# Antibody variants against a Bacteroidales HEAT repeat protein

The surface this antibody Fv covers is mostly helical, with hydrophobic side chains set among charged ones. It belongs to a HEAT repeat-containing protein from Bacteroidales.

Target sequence: MAITSERLRQTFSEGGSQEIYKEVKAAGDFLGFARRYVFDVDYRVARSALWGLTKAMNEELSELQVILNELIDQAMQTENSSVRRLTLNIIERLKMDEDNLRTDFLDFCFEHMVSIEEFPGTQTLCMKLAYRMCTFYPELMDELKRTLEAMEIDYYKPAVKCLRKRILSGQYR

Starting design: VH: QVQLVQSGAEVKKPGASVKVSCKAFGYTLAYRDMHWVRQAPGQGLEWVGWINHNNGSTNYAQKFQGRVTMTRDTSISTAYMELSRLRSDDTAVYYCARASWLYKALSIWGQGTMVTVSS VL: DIQMTQSPSSVSASVGDRVTIACRASESVSNYLNWYQQRPGKAPQLLIYAASTLESGVPSRFSGSGSGTDFTLTINSLQPEDFATYYCQQSYSAPFTFGGGTKLEIK

The two are predicted to dock like this:
């Protein structure tokens, strides 16, 4: 019954991730689970832990607010594309305040939202996160628009182009 | 509207130092890189260096390494460039400029500070 | 350091003319190439960034093209206010070097 690194390492399915979530919910300690496994050096452990957490409700994930900076550090530093995307997914569901604005993370999001080497899911998450951070200052919103306008759109997938268009037109919230 | 206002003209003798200030209005330096560019009379633009607003780290063009120091005071939204061991060929207008985020294009410029080095 | 070579160093042209200014990098700078206009006695102003994207408020008679090492600034239908010096700059790798400038004189 107990969740272990070995079990997480062997969990590689949607059904398995749902079972992980149900057990974390039953134990009632989302923060303790995250601290134990989300930052594991073995990407298979980190990925499975993150995947389970994506099933959580926003109020359940709010416990993770105190580790937001560690999640941001992982998203920027990881070499694993799944760990990056899943970590960004969790970050996007947390609060970001003007007082907690990290300009290194803003730089990261600007770079990865335009990178043609990046996966579309990561590009859209970075664009959403960049938009949220830029809402705090009009001059940052100008920088976002400058960056989006310089994108050569023929290189990007429909989801990325759609989000870009909605932001530039003022239709995105 | 973002605006950069620089300190006034300076006249210095060779061997002295000069410190030019650049005060930003309409944003905070905490999320912006500040660049310094100089232009000798009748000459082109020359990049001197930049200071990262987050951690205060700097990057200087090699010809100024060891003579230039860039700092910032985030509490008053002000960046500084200090150039030591002045020579007559340091006579120039010194500009501060804000770089755009991704492409590092110099989108906002200060009015310039004339530094004259003469014996 | 990446050397930026700009040509011509000066050009004389009449109002209404098309003017082309070239900028060459000693190694690839991708699209990290910016153009500035400097009017006499004034600070430079950003004209074009990312090789071809016009800064807000810049007239459409200005255009930029190129990538890698060879870049061009074009002014269509030259106006009297376009009398200025133009600089390219690479922003790919520090030091962020400038071209030598092109002085545009209007006949």
């Amino acid at each position: 019954m107990a969740i272990t690194s070995e079990r997480l390492r062997q969990t590689f399915s949607e059904g398995g991730s749902q079972e992980i979530y149900k057990e974390v919910k039953a134990a009632g300690d989302f923060l303790g689970f995250a601290r134990r496994y989300v930052f594991d050096v073995d990407y298979r452990v980190a990925r499975s832990a993150l995947w389970g957490l994506t099933k959580a409700m926003n109020e359940e994930l709010s416990e993770l607010q105190v580790i937001l900076n560690e999640l941001i550090d992982q998203a920027m530093q990881t070499e694993n594309s799944s760990v990056r995307r899943l970590t960004l997914n969790i970050i996007e569901r947390l609060k970001m305040d003007e007082d907690n604005l990290r300009t290194d993370f803003l730089d990261f999001c600007f770079e990865h939202m335009v990178s043609i080497e990046e996966f579309p899911g990561t590009q859209t998450l970075c664009m959403k996160l960049a938009y949220r951070m830029c809402t705090f200052y009009p001059e940052l919103m100008d920088e976002l628009k400058r960056t989006l306008e310089a994108m050569e759109i023929d290189y990007y997938k429909p989801a990325v182009k759609c989000l870009r268009k909605r932001i530039l037109s003022g239709q995105y919230r | 509207q973002v605006q950069l206002v620089q300190s006034g003209a300076e006249v210095k003798k060779p061997g002295a130092s000069v410190k030019v200030s650049c005060k930003a209005f309409g944003y905070t330096l905490a999320y912006r890189d500040m660049h310094w560019v100089r232009q000798a009379p009748g000459q082109g633009l020359e990049w001197v260096g930049w200071i990262n607003h987050n951690n205060g780290s700097t990057n200087y063009a090699q010809k100024f390494q060891g003579r230039v120091t860039m700092t910032r005071d985030t509490s008053i939204s002000t960046a500084y460039m200090e150039l030591s061991r002045l020579r007559s060929d340091d006579t120039a207008v010194y500009y501060c400029a804000r770089a755009s985020w991704l492409y590092k294009a110099l989108s906002i410029w200060g009015q310039g500070t004339m530094v004259t080095v003469s014996s | 350091d990446i050397q930026m070579t700009q040509s011509p160093s000066s050009v004389s042209a009449s109002v209404g003319d098309r003017v082309t200014i070239a900028c060459r990098a000693s190694e690839s700078v991708s699209n990290y190439l910016n153009w500035y206009q400097q009017r006499p006695g004034k600070a430079p102003q950003l004209l074009i960034y990312a090789a071809s994207t016009l800064e807000s408020g810049v007239p459409s008679r200005f255009s930029g093209s190129g990538s890698g090492t060879d870049f061009t600034l074009t002014i269509n239908s030259l106006q009297p206010e376009d009398f200025a010096t133009y600089y390219c700059q690479q922003s790919y790798s520090a030091p962020f070097t400038f071209g030598g400038g092109t002085k545009l004189e209007i006949k």

Binder residues carry H: or L: for the heavy or light chain, and target residues have no prefix. Numbering runs sequentially along each chain. All structures and outcomes here are computed predictions, untested by experiment.

## L:E55L

L:Glu55 in CDR-L2 forms a salt bridge with Arg146. What happens with leucine in its place?

Predicted affinity decreases sharply from the starting design, and the variant cannot be placed reliably on the target. Losing the charge pair is the likely cause.

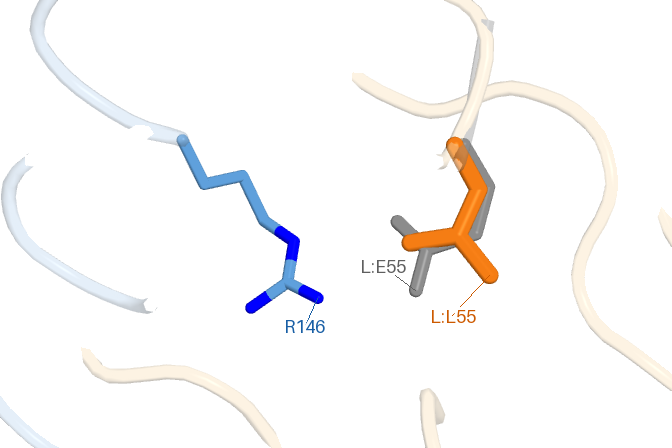
L:E55L near Arg146, overlaid on the earlier pose, with the old side chain gray, the new one orange and the target blue. Throughout, dashed lines are the polar contacts of just the one model drawn; the description keeps to bonds found in a majority of the models.

## L:E55W

Can tryptophan stand in for the same glutamate opposite Arg146?

Again there is a large decrease in predicted affinity, and the binding arrangement is uncertain. Aromatic rings can stack against arginine, but that seems no substitute for the salt bridge here.

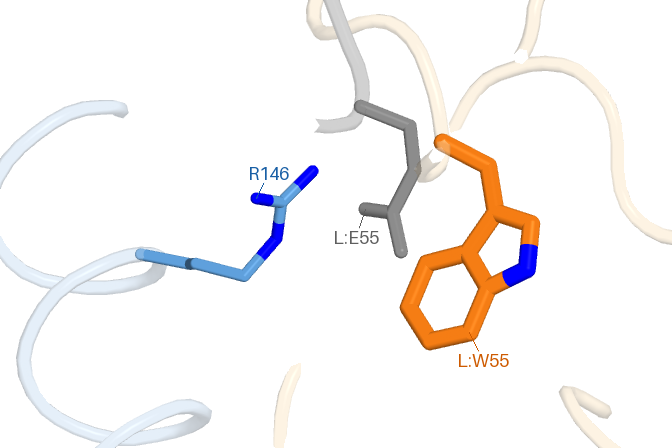
L:E55W with the target's Arg146.

## H:S107T

H:Ser107 in CDR-H3 only grazes Glu143 and Arg146. What does threonine do?

Predicted affinity increases, making this the running best. Threonine rests against Arg146, perhaps helped by its extra methyl group. Meanwhile H:Arg98 loses both its salt bridge to Glu143 and its potentially repulsive closeness to Arg146.

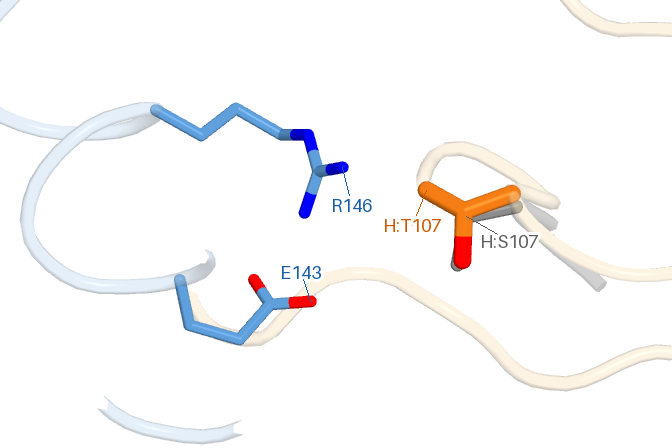
H:S107T with Glu143 and Arg146.

## H:Y31L

In CDR-H1, H:Tyr31 lies against Thr103 and Tyr137. How does leucine compare?

Predicted affinity holds about level, and tyrosine stays. Leucine makes no lasting contact, H:Thr28 loses its contacts with Tyr137 and Glu139, and H:Trp101 loses its hydrogen bond to Asp107. Why these losses cost so little is unclear.

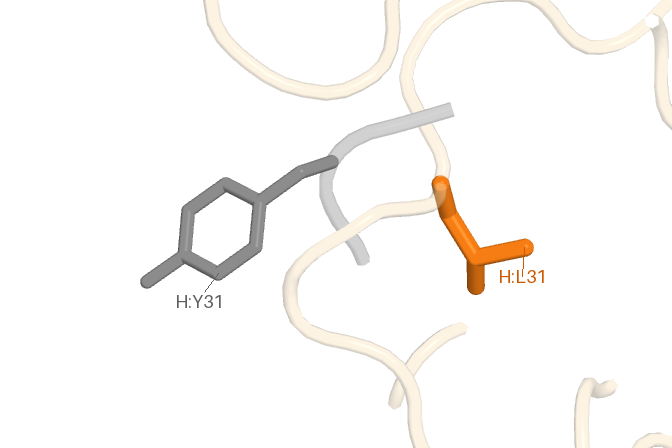
H:Y31L, with the earlier binder overlaid on the new pose.

## H:L29Y

What if H:Leu29, a CDR-H1 residue that just brushes Glu139, becomes tyrosine?

Little happens to predicted affinity, so the change is dropped. Tyrosine meets Leu101, Tyr137 and Leu140, hydrogen-bonds to Thr103 and makes a backbone hydrogen bond with Glu139. The added contacts do not explain the flat result.

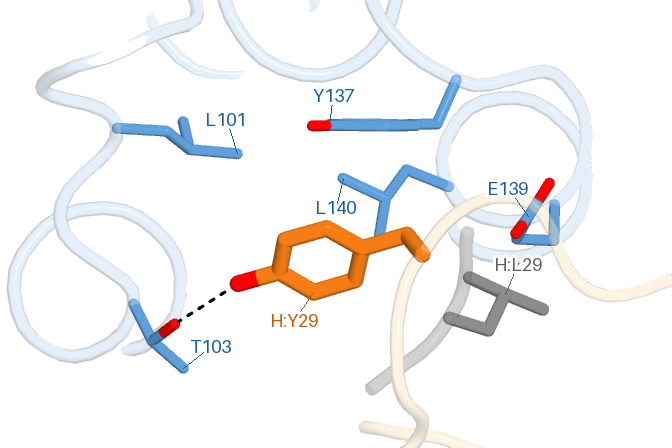
H:L29Y with Leu101, Thr103, Tyr137, Glu139 and Leu140.

## H:R32F

H:Arg32 in CDR-H1 has no stable contact with the target. How does phenylalanine fare there?

It brings a large increase in predicted affinity and joins H:S107T in the running best. The ring settles against Glu139, Leu140 and Glu143, probably covering the leucine and the glutamates' nonpolar stems.

Hydrogen bonds also form from H:Tyr31 to Tyr137 and from H:His53 to Asp107, and H:Asn54 meets Asp104. H:Thr28 leaves Tyr137, and H:Trp101 gives up its bond to Asp107.

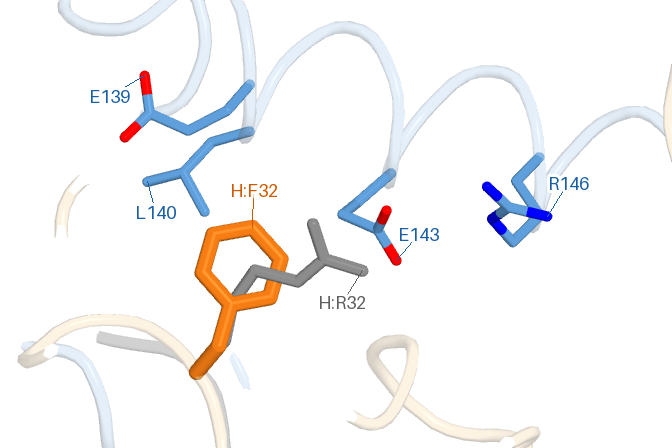
H:R32F with Glu139, Leu140, Glu143 and Arg146.

## H:T28R

H:Thr28 in CDR-H1 holds Glu139 through side-chain and backbone hydrogen bonds. What comes of putting arginine here?

Predicted affinity is essentially unchanged, and threonine remains. Arginine keeps the backbone bond and leans on Tyr137, but forms no salt bridge with Glu139. The new packing may simply offset the lost bond.

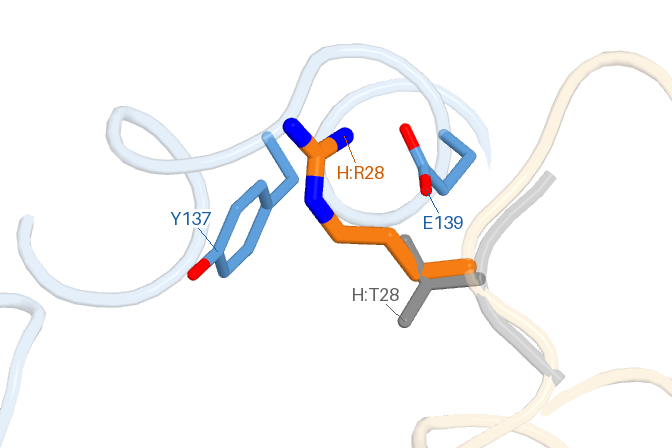
H:T28R with Tyr137 and Glu139.

## H:Y27Q

Next door, H:Tyr27 hardly reaches Glu139. What is the effect of glutamine?

Predicted affinity decreases. Glutamine contacts Tyr137 and Glu139, with a backbone hydrogen bond to the latter, but H:Thr28 loses both bonds to Glu139 and H:Tyr31 its bond to Tyr137. The original ring may support the loop's shape.

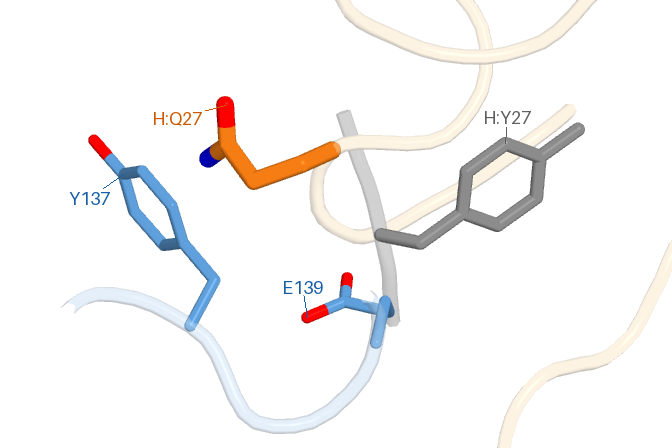
H:Y27Q with Tyr137 and Glu139, the earlier binder overlaid on the new pose.

## L:E55R

What if arginine replaces L:Glu55, the salt-bridge partner of Arg146?

The decrease in predicted affinity is steep. The new arginine finds no steady partner and may be repelled by Arg146. Since uncharged replacements also fare badly, the missing negative charge is the likely common cause.

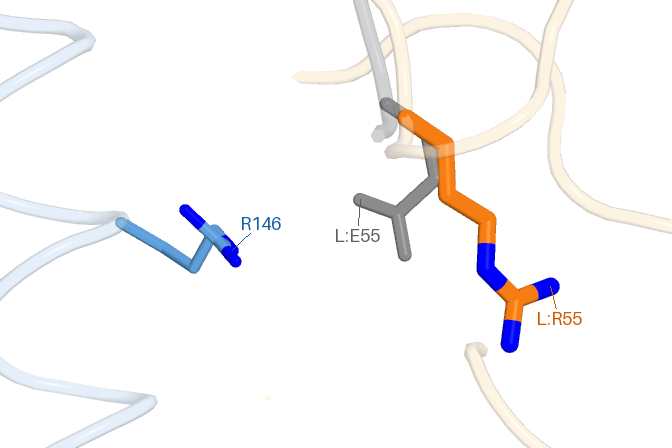
L:E55R with the target's Arg146.

## H:Y31F

H:Tyr31 now touches Leu101, Thr103 and Tyr137, hydrogen-bonding to the last. Does removing its hydroxyl to leave phenylalanine matter?

Predicted affinity stays much the same, and the running best stands. Phenylalanine keeps the packing and adds Leu140, suggesting that the hydrogen bond is dispensable.

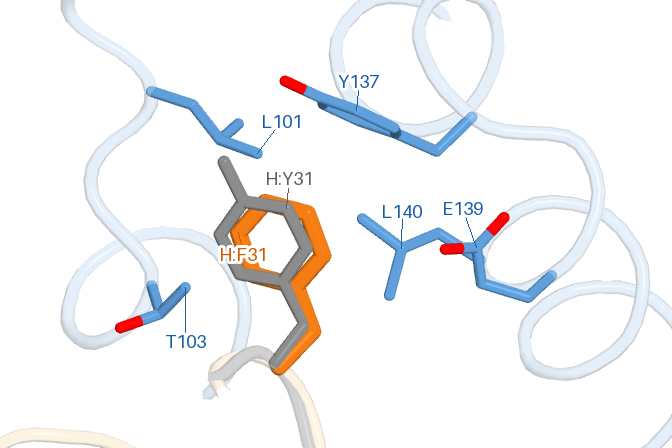
H:Y31F with Leu101, Thr103, Tyr137, Glu139 and Leu140.

## H:L102W

H:Leu102 in CDR-H3 sits against Phe110, Glu111 and Val114. How does this patch receive tryptophan?

Predicted affinity decreases greatly. Tryptophan touches the same residues plus Thr147, so the contacts alone give no explanation. Its rigid bulk may fit only with strain.

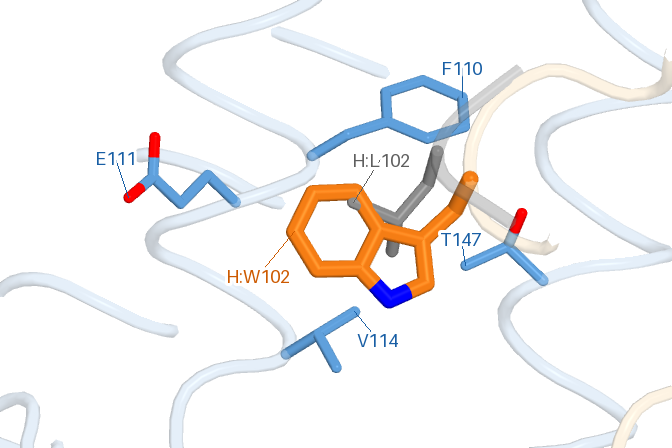
H:L102W with Phe110, Glu111, Val114 and Thr147.

## H:Y31W

And what about tryptophan for H:Tyr31, against Leu101, Thr103 and Tyr137?

There is no appreciable shift in predicted affinity, so tyrosine is retained. The larger ring keeps those neighbours and reaches Leu140, without the hydrogen bond to Tyr137. This position appears to accept hydrophobic side chains of several sizes.

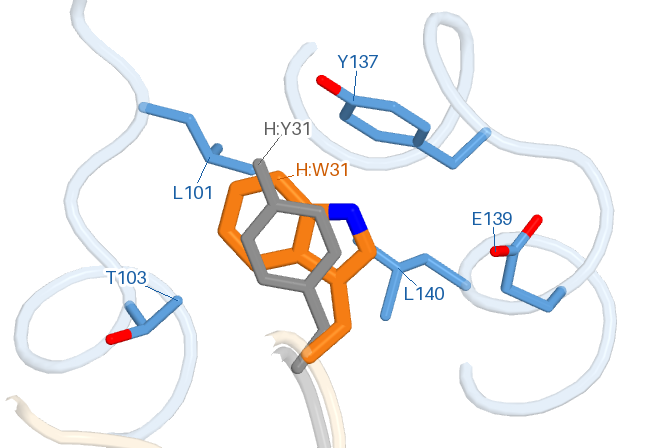
H:Y31W with Leu101, Thr103, Tyr137, Glu139 and Leu140.

## H:W101T

H:Trp101 in CDR-H3 spans Thr103, Leu106, Asp107, Phe110, Leu140 and Glu143, and makes a backbone hydrogen bond with Glu143. What follows when it becomes threonine?

A decrease in predicted affinity follows. Threonine keeps the backbone bond and adds another hydrogen bond to Glu143, but packs only against Phe110 and Glu143. A small polar group probably cannot replace a ring that bridges two helical stretches.

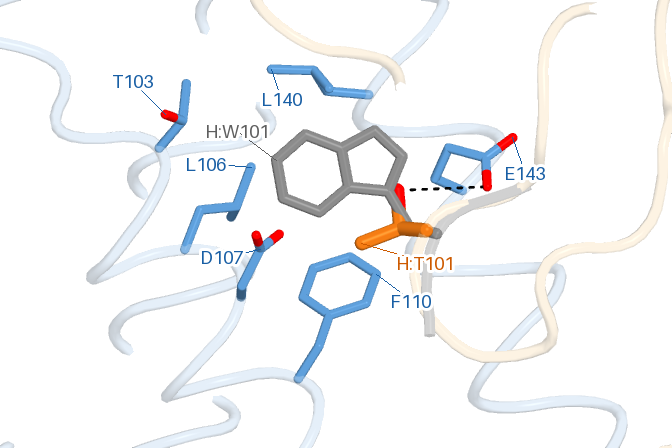
H:W101T with Thr103, Leu106, Asp107, Phe110, Leu140 and Glu143.

## H:H53A

In CDR-H2, H:His53 rests on Thr103 and hydrogen-bonds to Asp107. What does trimming it to alanine do?

The variant's predicted affinity decreases. Alanine has no persistent contact, and neighbouring H:Asn54 loses its hydrogen bonds to Thr103 and the Asp104 backbone. Histidine may both engage the target and position its neighbour.

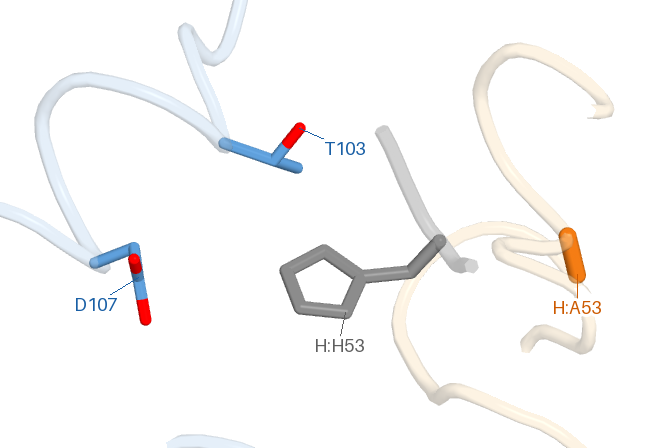
H:H53A with Thr103 and Asp107.

## H:F32K

H:Phe32 lies against Leu140 and two acidic residues, Glu139 and Glu143. How does positively charged lysine do here?

Predicted affinity decreases markedly. Lysine forms a salt bridge with Asp107 instead, the binder shifts, and CDR-H1 loses hydrogen bonds to Glu139 and contact with Leu101. Both lysine and arginine trail phenylalanine, so this spot seems to favor nonpolar packing over charge.

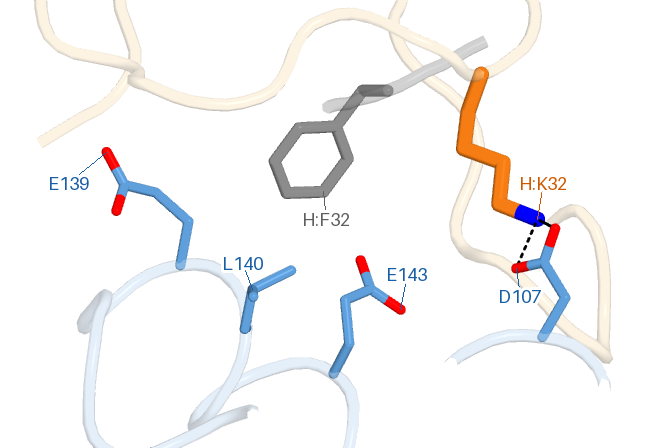
H:F32K with Asp107, Glu139, Leu140 and Glu143.

## H:H53Y

Can tyrosine take over from H:His53 at Thr103 and Asp107?

The result is a large decrease in predicted affinity. Tyrosine still meets Thr103 but lacks the bond to Asp107, while H:Thr28 loses its bonds to Glu139 and H:Asn54 its bond to the Asp104 backbone. Taken with alanine, this suggests that histidine's size and hydrogen bonding both matter.

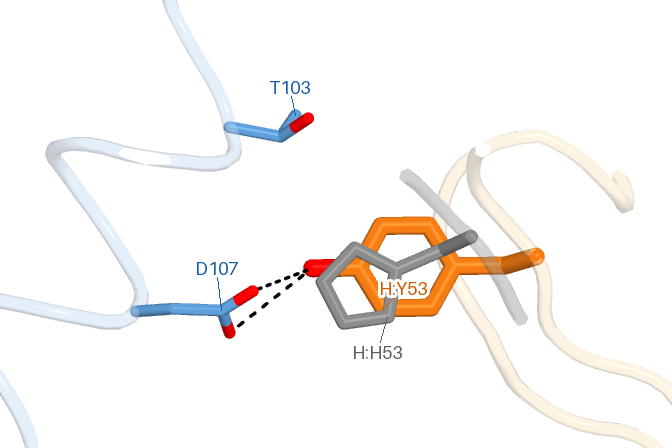
H:H53Y with Thr103 and Asp107.

## H:R32F/H:S107T

The best design overall carries H:R32F/H:S107T, with a large increase in predicted affinity over the start and a confidently modelled interface.

Final design: VH: QVQLVQSGAEVKKPGASVKVSCKAFGYTLAYFDMHWVRQAPGQGLEWVGWINHNNGSTNYAQKFQGRVTMTRDTSISTAYMELSRLRSDDTAVYYCARASWLYKALTIWGQGTMVTVSS VL: DIQMTQSPSSVSASVGDRVTIACRASESVSNYLNWYQQRPGKAPQLLIYAASTLESGVPSRFSGSGSGTDFTLTINSLQPEDFATYYCQQSYSAPFTFGGGTKLEIK

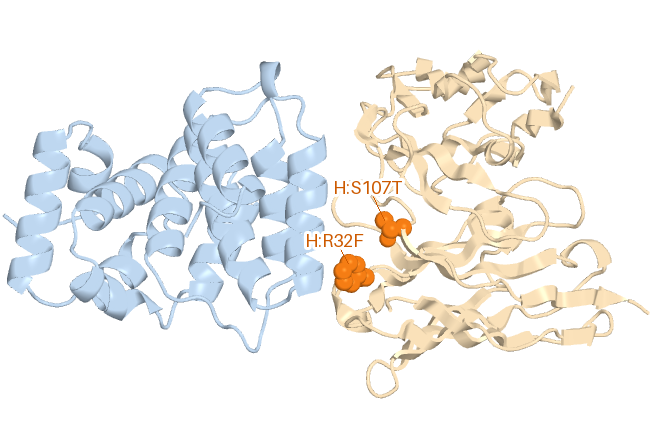
The final complex, with the target pale blue, the binder pale orange and the side chains that differ from the start as orange spheres.

## What does this target want from a binder?

The predictions favor an aromatic core: phenylalanine at H:32 over Leu140 and its neighbouring glutamates, and tryptophan at H:101 reaching across to Leu106 and Phe110. Around it they favor a compact hydrogen-bonding histidine at H:53 for Asp107, leucine at H:102 by Val114, and threonine over serine at H:107. They strongly favor glutamate's negative charge at L:55, opposite Arg146.

Positions H:28, H:29 and H:31 tolerate the replacements tried, whereas H:27 prefers tyrosine to glutamine despite little direct contact. The predictions argue against removing the acid at L:55, placing a positive charge at H:32, shrinking H:53 or H:101, and putting larger rings at H:53 or H:102. Extra contacts alone are a poor guide to predicted affinity on this surface.